Target, a B30.2/SPRY domain-containing protein from Salmonidae: MTDTGPKQASPLHPIPWPGAALSWLTFNPAPGHRRLTILPKEHRVMTKRVSSACHDDRFDISQWMAEQEYSEGYHYWDVDTSASASWAVGVSYPSIGRRDHLGRTANSWCLEWSRDKLCYWHDNIEEFIKHGCPSIVRLALDVTNGTLSFYSLSDSQTLLHCVEEGFTEPVRPVFWLFGLKPNNALSFPPWAS

Starting binder, a 63-residue minibinder: VTEDDLPDLDKEEIATSRDQYRLFRKDNAGASVAETNALFHKFLKAFFGDEVDLDALVEVASQ

Backbone model:
């Protein structure tokens, strides 16, 4: 039985590649990170001011992984970043450590908006991207042929950055939020419409 | 002023703020320390609002 999961009436931006598969990301709300509230029904993850006493977090910092893991093929997913002033969206190998910040290690890659700048990070090397703060970011991952692309989605799809990477381990989506302002969050499809 | 003066932040949030400060210094390499700290204070206010002692956080992060 095929999963009909996506709300198929939604407007669509062009698919990055022929045969690319939309990935519906899911997140385990337990054992959540002490500073994160994972809201599966709202398709949203947000920071919270009161740190919980939960200590079984995957990370010691306010990062989380999607449950999805890709060993082959073409995949894409979208993230609404408009509710946060400091975020990262990316991927890592499962081997990323509890205290490893996304993009600051050789086993992670990300697009980050922080310090009023858009940057690509990999292996602790920052590459500045001359672009304003995107509101929706699409990640397009070709594990088989080794590319990762980041797009800004608006009225059109604009390529922000593309890397060639011969992935040697399965790849997982990873996200970071910084700060405690109210409504500091990332949201994920399906959109509330 | 020490990390103990920031009871609303855990050690990893303080470490992240130190890392952000180092990057902010790199972004503003031509500015004085005082100018950089004032800009960093405004940066931190955007993320923490008034719920954290920002003067203490700037001081701890810049150490």
């Amino acid at each position: 039985m095929t999963d009909t999961g996506p709300k198929q009436a939604s407007p669509l931006h062009p698919i990055p590649w022929p045969g690319a598969a939309l990935s519906w990301l899911t997140f385990n709300p337990a054992p959540g990170h002490r500073r994160l509230t994972i809201l599966p029904k709202e398709h949203r993850v947000m920071t919270k001011r009161v740190s919980s006493a939960c200590h079984d977090d995957r990370f010691d910092i306010s990062q989380w992984m999607a449950e999805q893991e890709y060993s082959e093929g073409y995949h894409y997913w979208d993230v609404d970043t408009s509710a946060s002033a400091s975020w990262a969206v990316g991927v890592s190998y499962p081997s990323i450590g509890r205290r490893d910040h996304l993009g600051r290690t050789a086993n992670s890659w990300c697009l980050e908006w922080s310090r009023d700048k858009l940057c690509y990070w990999h292996d602790n090397i920052e590459e500045f991207i001359k672009h304003g703060c995107p509101s929706i970011v699409r990640l397009a991952l070709d594990v088989t042929n080794g590319t990762l692309s980041f797009y800004s989605l608006s009225d059109s799809q604009t390529l922000l950055h593309c890397v060639e990477e011969g992935f040697t381990e399965p790849v997982r989506p990873v996200f970071w939020l910084f700060g405690l302002k109210p409504n500091n969050a990332l949201s994920f499809p399906p959109w509330a419409s | 002023v020490t990390e103990d003066d920031l009871p609303d932040l855990d050690k990893e949030e303080i470490a992240t703020s130190r890392d952000q400060y180092r990057l902010f210094r790199k972004d503003n390499a031509g500015a004085s320390v005082a100018e950089t700290n004032a800009l960093f204070h405004k940066f931190l206010k955007a993320f923490f609002g008034d719920e954290v002692d920002l003067d203490a956080l700037v001081e701890v992060a810049s150490q």

The site is mostly loops, with many basic side chains. On the target, R34, R35, R99, R115 and K117 pair with acidic residues in and just before the binder's first helix. The end of the second helix and the following loop place binder F47 and F48 against the target's F178–K181 loop. Every structure and effect described here is computed rather than measured. Each round starts from the incumbent, the best design so far, and is judged against it.

## Round 1

Our calculations indicate that L23V/F48W/E51G disfavors complex formation. The shorter valine still meets the target's R115 but no longer reaches W121. Tryptophan covers the same target residues as phenylalanine, F178, G179 and L180, while glycine trades packing on target R49 for a backbone hydrogen bond. Lost packing may be the cost, though no substitution is isolated.

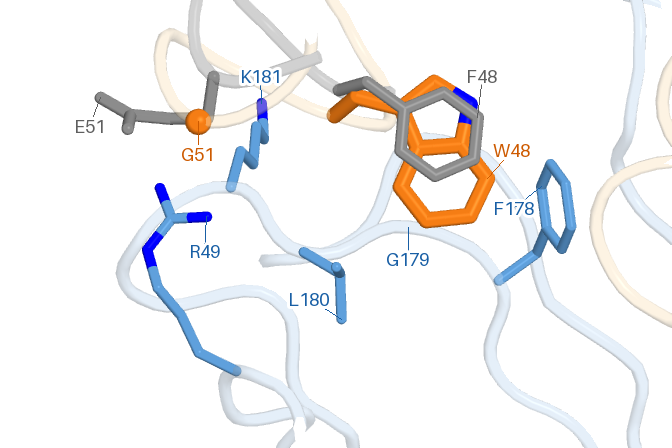
F48W and E51G near target R49 and F178–K181, with old side chains gray, new ones orange and target residues blue. Here and below, any dashes link polar atoms that lie close in one sampled model; only those that persist from model to model count as bonds in the text.

## Round 2

Compared with the incumbent, the binder carrying E12T/D27E shows a large loss of predicted affinity. It has no reliable pose, so only the old contacts offer clues. Threonine cannot reproduce binder E12's salt bridge to target R99. Glutamate keeps the charge of binder D27, but its extra carbon may misplace a carboxylate that bridges the target's R115 and K117.

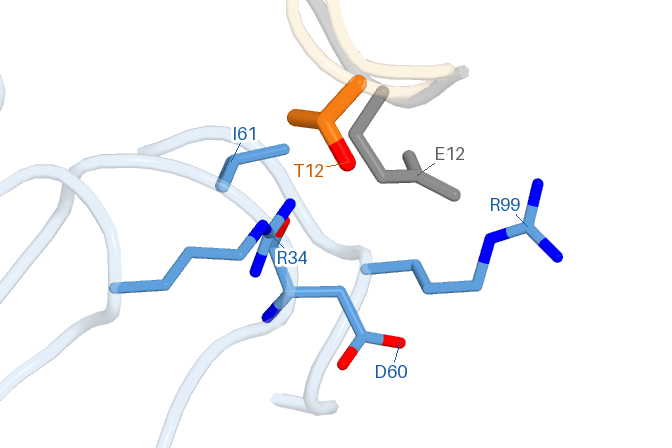
E12T overlaid on the incumbent's pose, beside target R34, D60, I61 and R99.

## Round 3

Benchmarked against the incumbent, S17N/E51P ranks far higher for predicted binding. In helix 1, serine only grazes the target's F178, whereas the larger asparagine packs against it. Proline gives up most of the contact with target R49 but may stiffen the binder's loop, and binder K45 gains a backbone hydrogen bond to target K181. Either substitution could account for the gain, and both are carried forward.

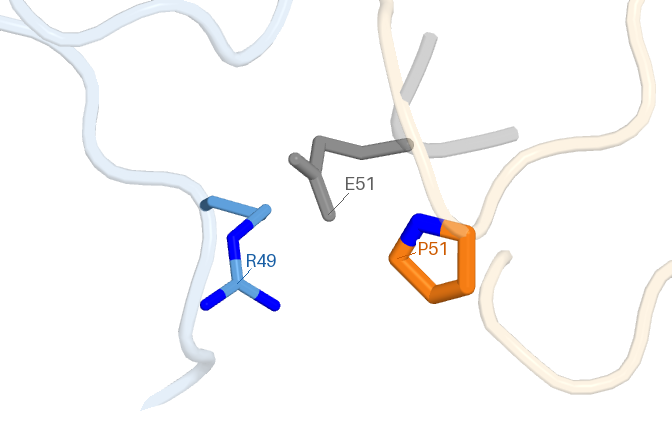
E51P beside target R49, with the old binder overlaid on the new pose.

## Round 4

The calculations suggest that E12Y/G49D strongly disfavors complex formation, and they yield no dependable structure. Tyrosine removes the charge pairing with target R99 and adds a bulky ring near target D60. Binder G49 has little contact with the target's K181, but aspartate could restrict a loop conformation that glycine allows.

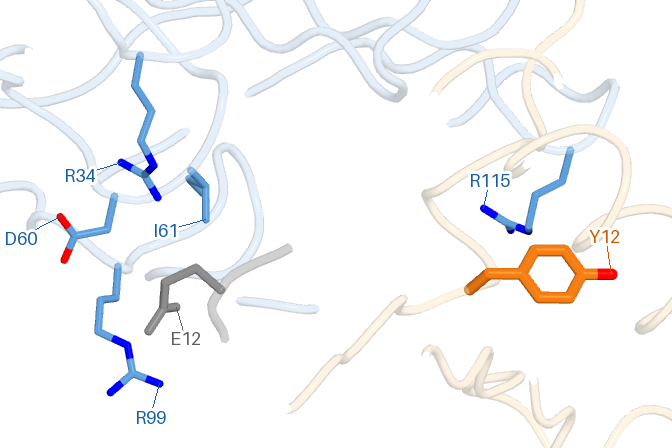
E12Y overlaid on the incumbent's pose, among target R34, D60, I61, R99 and R115.

## Round 5

With D27W/F48V, predicted affinity falls far below the incumbent's, and the binder's placement is uncertain. Tryptophan cannot form the aspartate's salt bridges to target R115 and K117. Valine offers much less surface than phenylalanine to the target's F178–L180 stretch, so two separate parts of the interface probably weaken together.

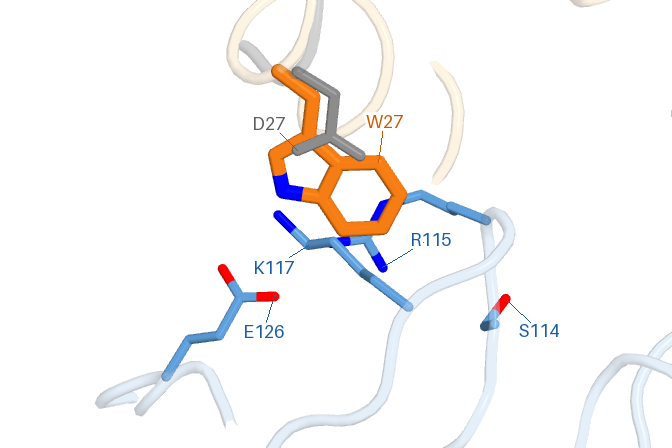
D27W overlaid on the incumbent's pose, near target S114, R115, K117 and E126.

## Round 6

Set against the incumbent, F43Y/G49S ranks far lower for predicted binding, without a trustworthy pose. Binder F43 in helix 2 packs against target R115 and F178, where an added hydroxyl might be crowded or lack a partner. Serine, like aspartate earlier, could constrain the binder's loop at position 49.

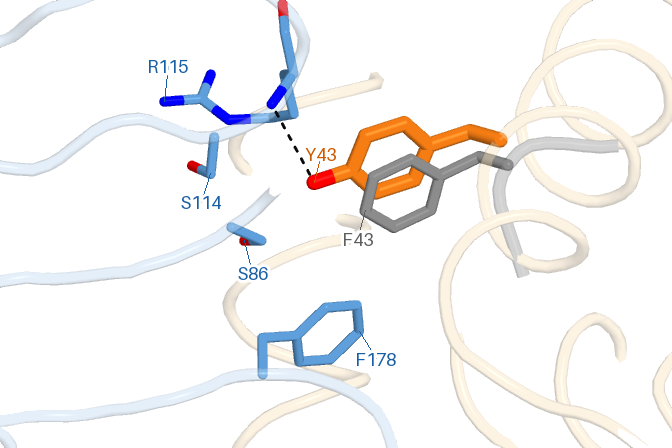
F43Y near target S86, S114, R115 and F178.

## Round 7

Our calculations indicate that D8N/L23F/F48K strongly disfavors association, leaving the binding mode unresolved. Binder D8 bonds to target R35 through the backbone, which asparagine could also do, although the negative charge is lost. Phenylalanine adds bulk where leucine meets target R115 and W121. Lysine puts a positive charge on the largely nonpolar patch around target L180, a plausible mismatch.

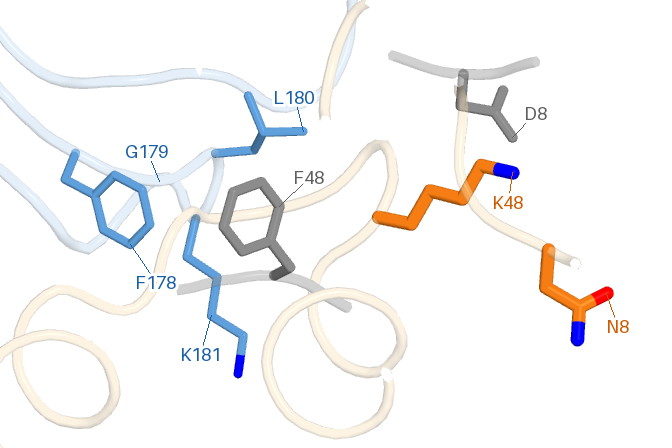
F48K and D8N overlaid on the incumbent's pose, with target F178–K181.

## Round 8

The binder carrying D27A/F43R/F47L shows a large loss of predicted affinity relative to the incumbent and cannot be placed with confidence. Alanine removes the salt bridges to target R115 and K117, while arginine brings a like charge toward that same R115, so the two may compound each other. Leucine replaces the ring lying against the target's A85, S86 and F178, with an effect that cannot be separated out.

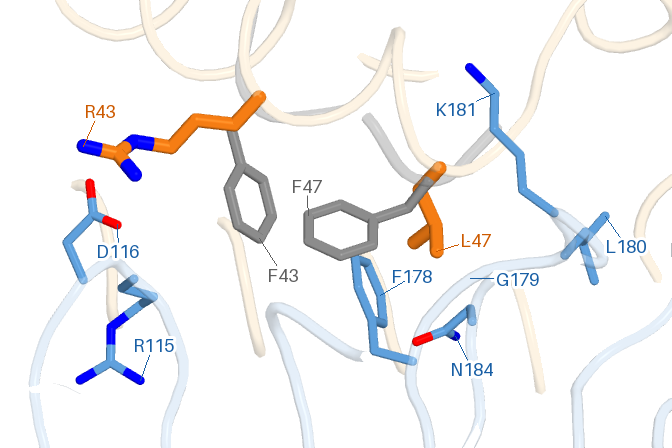
F47L and F43R overlaid on the incumbent's pose, near target R115, D116, F178–K181 and N184.

## Round 9

In the predicted ranking, E13W/F43Y/K45W falls far below the incumbent. W13 packs on target R35 and L180 but gives up glutamate's salt bridge to R35. Y43 keeps the phenylalanine's partners, and W45 loses the backbone hydrogen bond to target K181.

Nearby pairings shift too. Binder D8 and D10 lose their bonds to target R35 and R34, binder E12 takes up both arginines, and binder D19 pairs with target R104. These new salt bridges apparently do not compensate for what is lost.

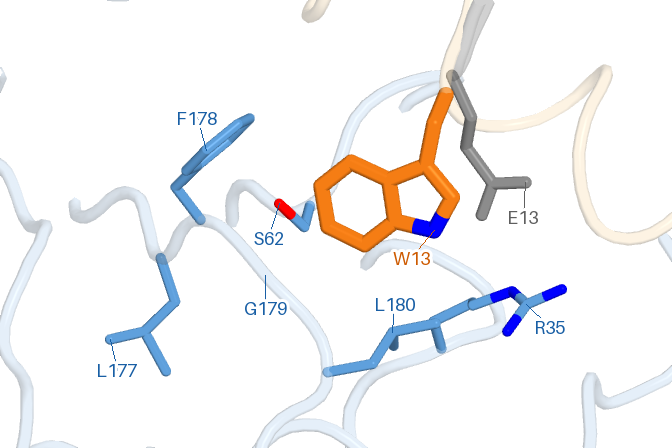
E13W near target R35, S62 and L177–L180.

## Round 10

By our calculations, D8E/E12K/D27Q strongly disfavors complex formation, and no credible pose emerges. Glutamate preserves the charge at binder position 8, but lysine reverses it at 12, facing target R99. Glutamine can hydrogen bond but cannot form salt bridges with target R115 and K117. A less acidic helix probably suits this basic surface poorly.

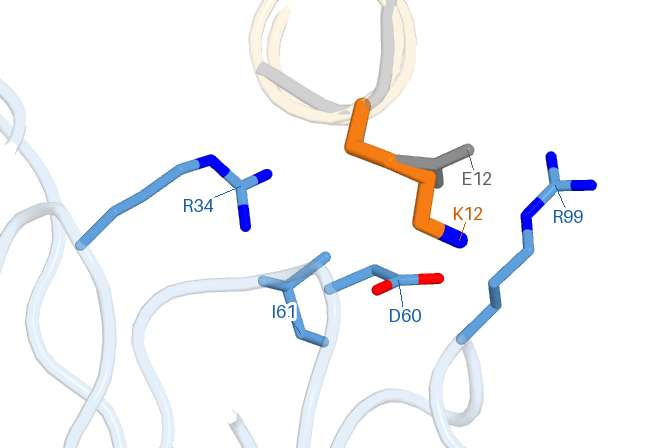
E12K overlaid on the incumbent's pose, beside target R34, D60, I61 and R99.

## Round 11

Compared with the incumbent, E12D/E13D/L23K brings a steep drop in predicted affinity and no well-defined complex. Both acids keep their charge but become shorter, and may fall short of target R99 and R35. Aspartate is also less favorable in a helix. Lysine replaces a hydrophobic contact with a positive charge beside target R115, which could itself explain the drop.

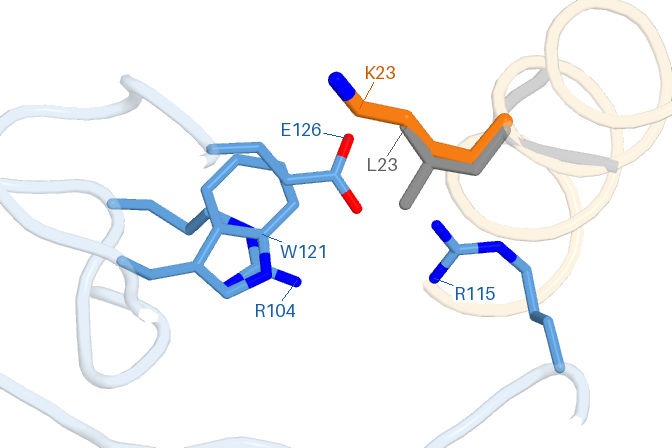
L23K overlaid on the incumbent's pose, among target R104, R115, W121 and E126.

## Round 12

Benchmarked against the incumbent, K26E/F47N/V52G ranks about equally for predicted binding. N47 keeps the packing on target A85 and F178 and the backbone hydrogen bonds to L180 and K181. It also adds hydrogen bonds to target S86, including its backbone, which may make up for the missing ring.

Binder positions 26 and 52 lose only marginal contacts, with target E126 and L180 respectively, and binder K45 loses its bond to target K181. The incumbent stays.

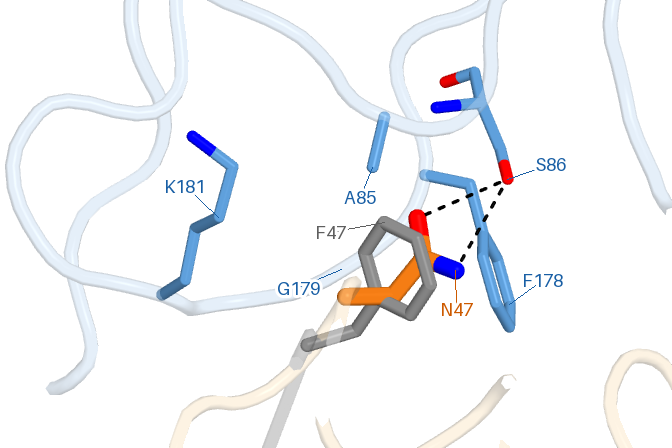
F47N among target A85, S86, F178, G179 and K181.

## Round 13

Our calculations indicate that E13Y/F24L/L44F strongly disfavors complex formation, with no reliable placement of the binder. Tyrosine removes the salt bridge to target R35, and leucine removes an aromatic face from target R115. Binder L44 only brushes target F178, so a larger side chain there might instead disturb the binder's own packing.

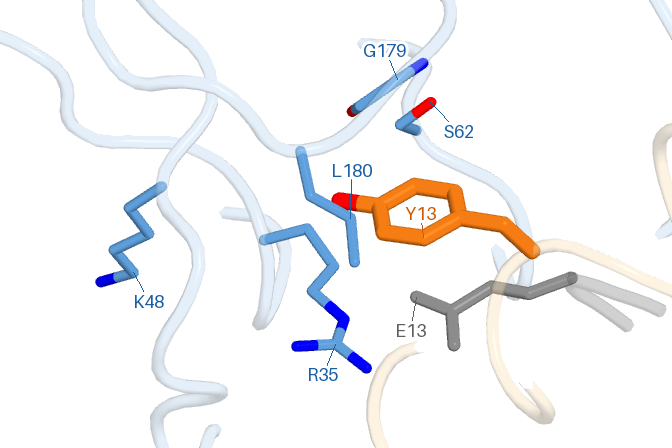
E13Y overlaid on the incumbent's pose, near target R35, K48, S62, G179 and L180.

## Round 14

The binder carrying F48K/D50E/P51W shows far less predicted affinity than the incumbent, and its pose is unresolved. Binder D50 and P51 make only glancing contact with target R49, though removing the proline may loosen the loop. Lysine again replaces the ring on the target's F178–L180 patch. Its presence in this round and round 7 makes it a likely contributor.

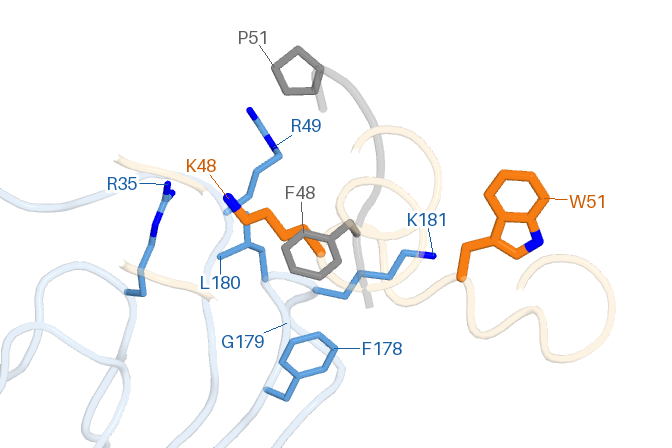
F48K and P51W overlaid on the incumbent's pose, near target R35, R49 and F178–K181.

## Round 15

Measured only by prediction, L23I/K26L/F48M ranks far below the incumbent for binding and lacks a dependable pose. Isoleucine changes the branching against target R115 and W121, and methionine replaces a flat ring with a flexible chain against target F178–L180. Leucine removes a charge that hardly engages target E126. Positions 23 and 48 stay hydrophobic, so shape may matter, but the old contacts do not settle the cause.

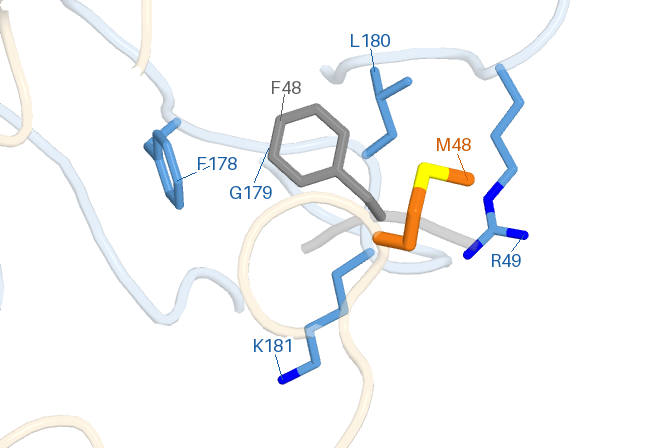
F48M near target R49 and F178–K181.

## Round 16

Our calculations indicate that D19Y/A29P/F47N favors complex formation. Binder D19 has no persistent target contact, whereas tyrosine both packs against target R104 and hydrogen bonds to it. N47 again bonds to target S86 and keeps its backbone bonds to L180 and K181. Position 29, in a binder loop, stays off the interface.

Binder T16 and P51 gain packing on target H101 and R49, while binder L23 loses target W121 and binder K45 loses its bond to target K181. Because F47N appeared in a neutral combination in round 12, Y19 is a plausible source of the gain, but it is not isolated. All three substitutions are carried forward.

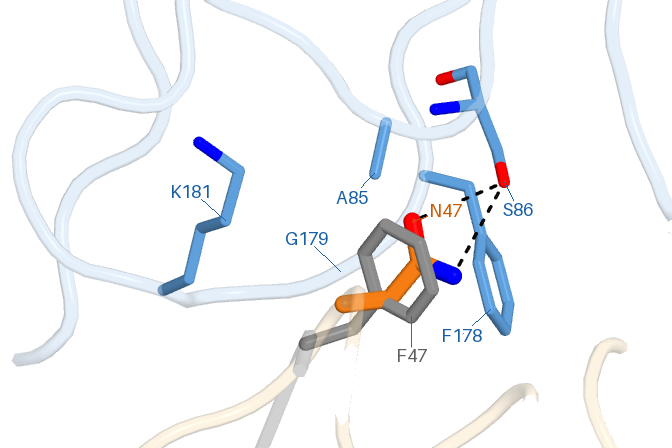
F47N beside target A85, S86, F178, G179 and K181.

## Round 17

Compared with the incumbent, the binder carrying E13Q/Y19Q/F43W shows a loss of predicted affinity. Q13 touches target F178 but has only a hydrogen bond to R35 in place of the salt bridge. Q19 gives up target R104 and merely grazes H101.

W43 keeps its packing and adds hydrogen bonds to target S86 and S114. Binder Q20 also bonds to target S114, and binder D10 and E12 gain target R35 and I61 respectively. However, binder N17 and Q20 stop packing on target F178, and binder T16 leaves H101. The losses appear to outweigh the additions, and the incumbent stays.

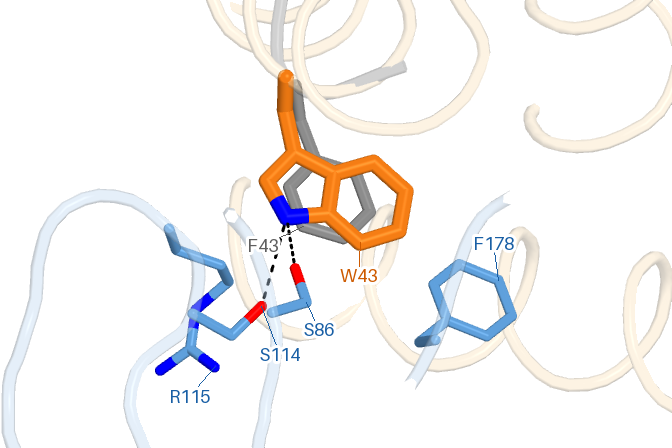
F43W among target S86, S114, R115 and F178.

## What the target wants

The best design comes from round 16. It carries S17N/D19Y/A29P/F47N/E51P, has a confidently modelled interface and ranks far above the start for predicted binding.

Final binder: VTEDDLPDLDKEEIATNRYQYRLFRKDNPGASVAETNALFHKFLKANFGDPVDLDALVEVASQ

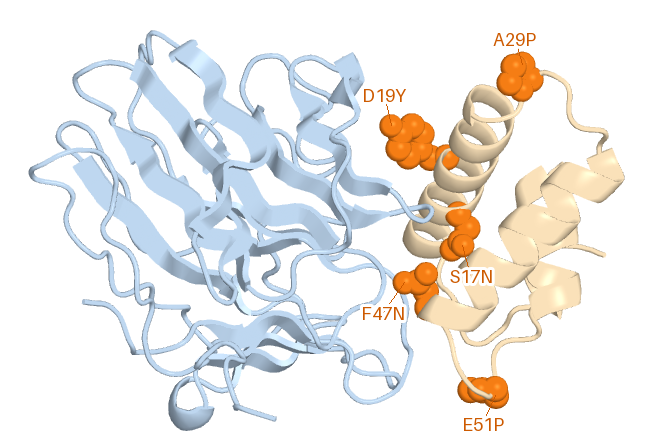
The final complex, with the target pale blue, the binder pale orange and side chains that differ from the start as orange spheres.

Because substitutions always come in groups, preferences at single positions are inferences. The predictions favor an acidic binder face against the target's basic residues: D10 to R34, E12 to R99, E13 to R35, and D27 to R115 and K117. Every variant altering binder E12, E13 or D27 fares worse, including those that keep the charge, so reach may matter too.

They also favor close packing around target F178, supplied by binder T16, N17, Q20, F43, N47 and F48, and against target R115, supplied by binder L23, F24 and F43. No replacement tried at 23, 24, 43 or 48 matches the incumbent, which argues for leucine at 23 and phenylalanine at the other three. Position 47 accepts an asparagine that bonds to target S86 while keeping the backbone pairing with L180 and K181. Tyrosine at binder position 19 suits target R104, and the best design has glycine at 49 and proline at 51 in the loop after helix 2.

The predictions argue against adding positive charge near the target's arginines, trading the existing salt bridges for aromatic bulk, and placing small or charged side chains at binder position 48.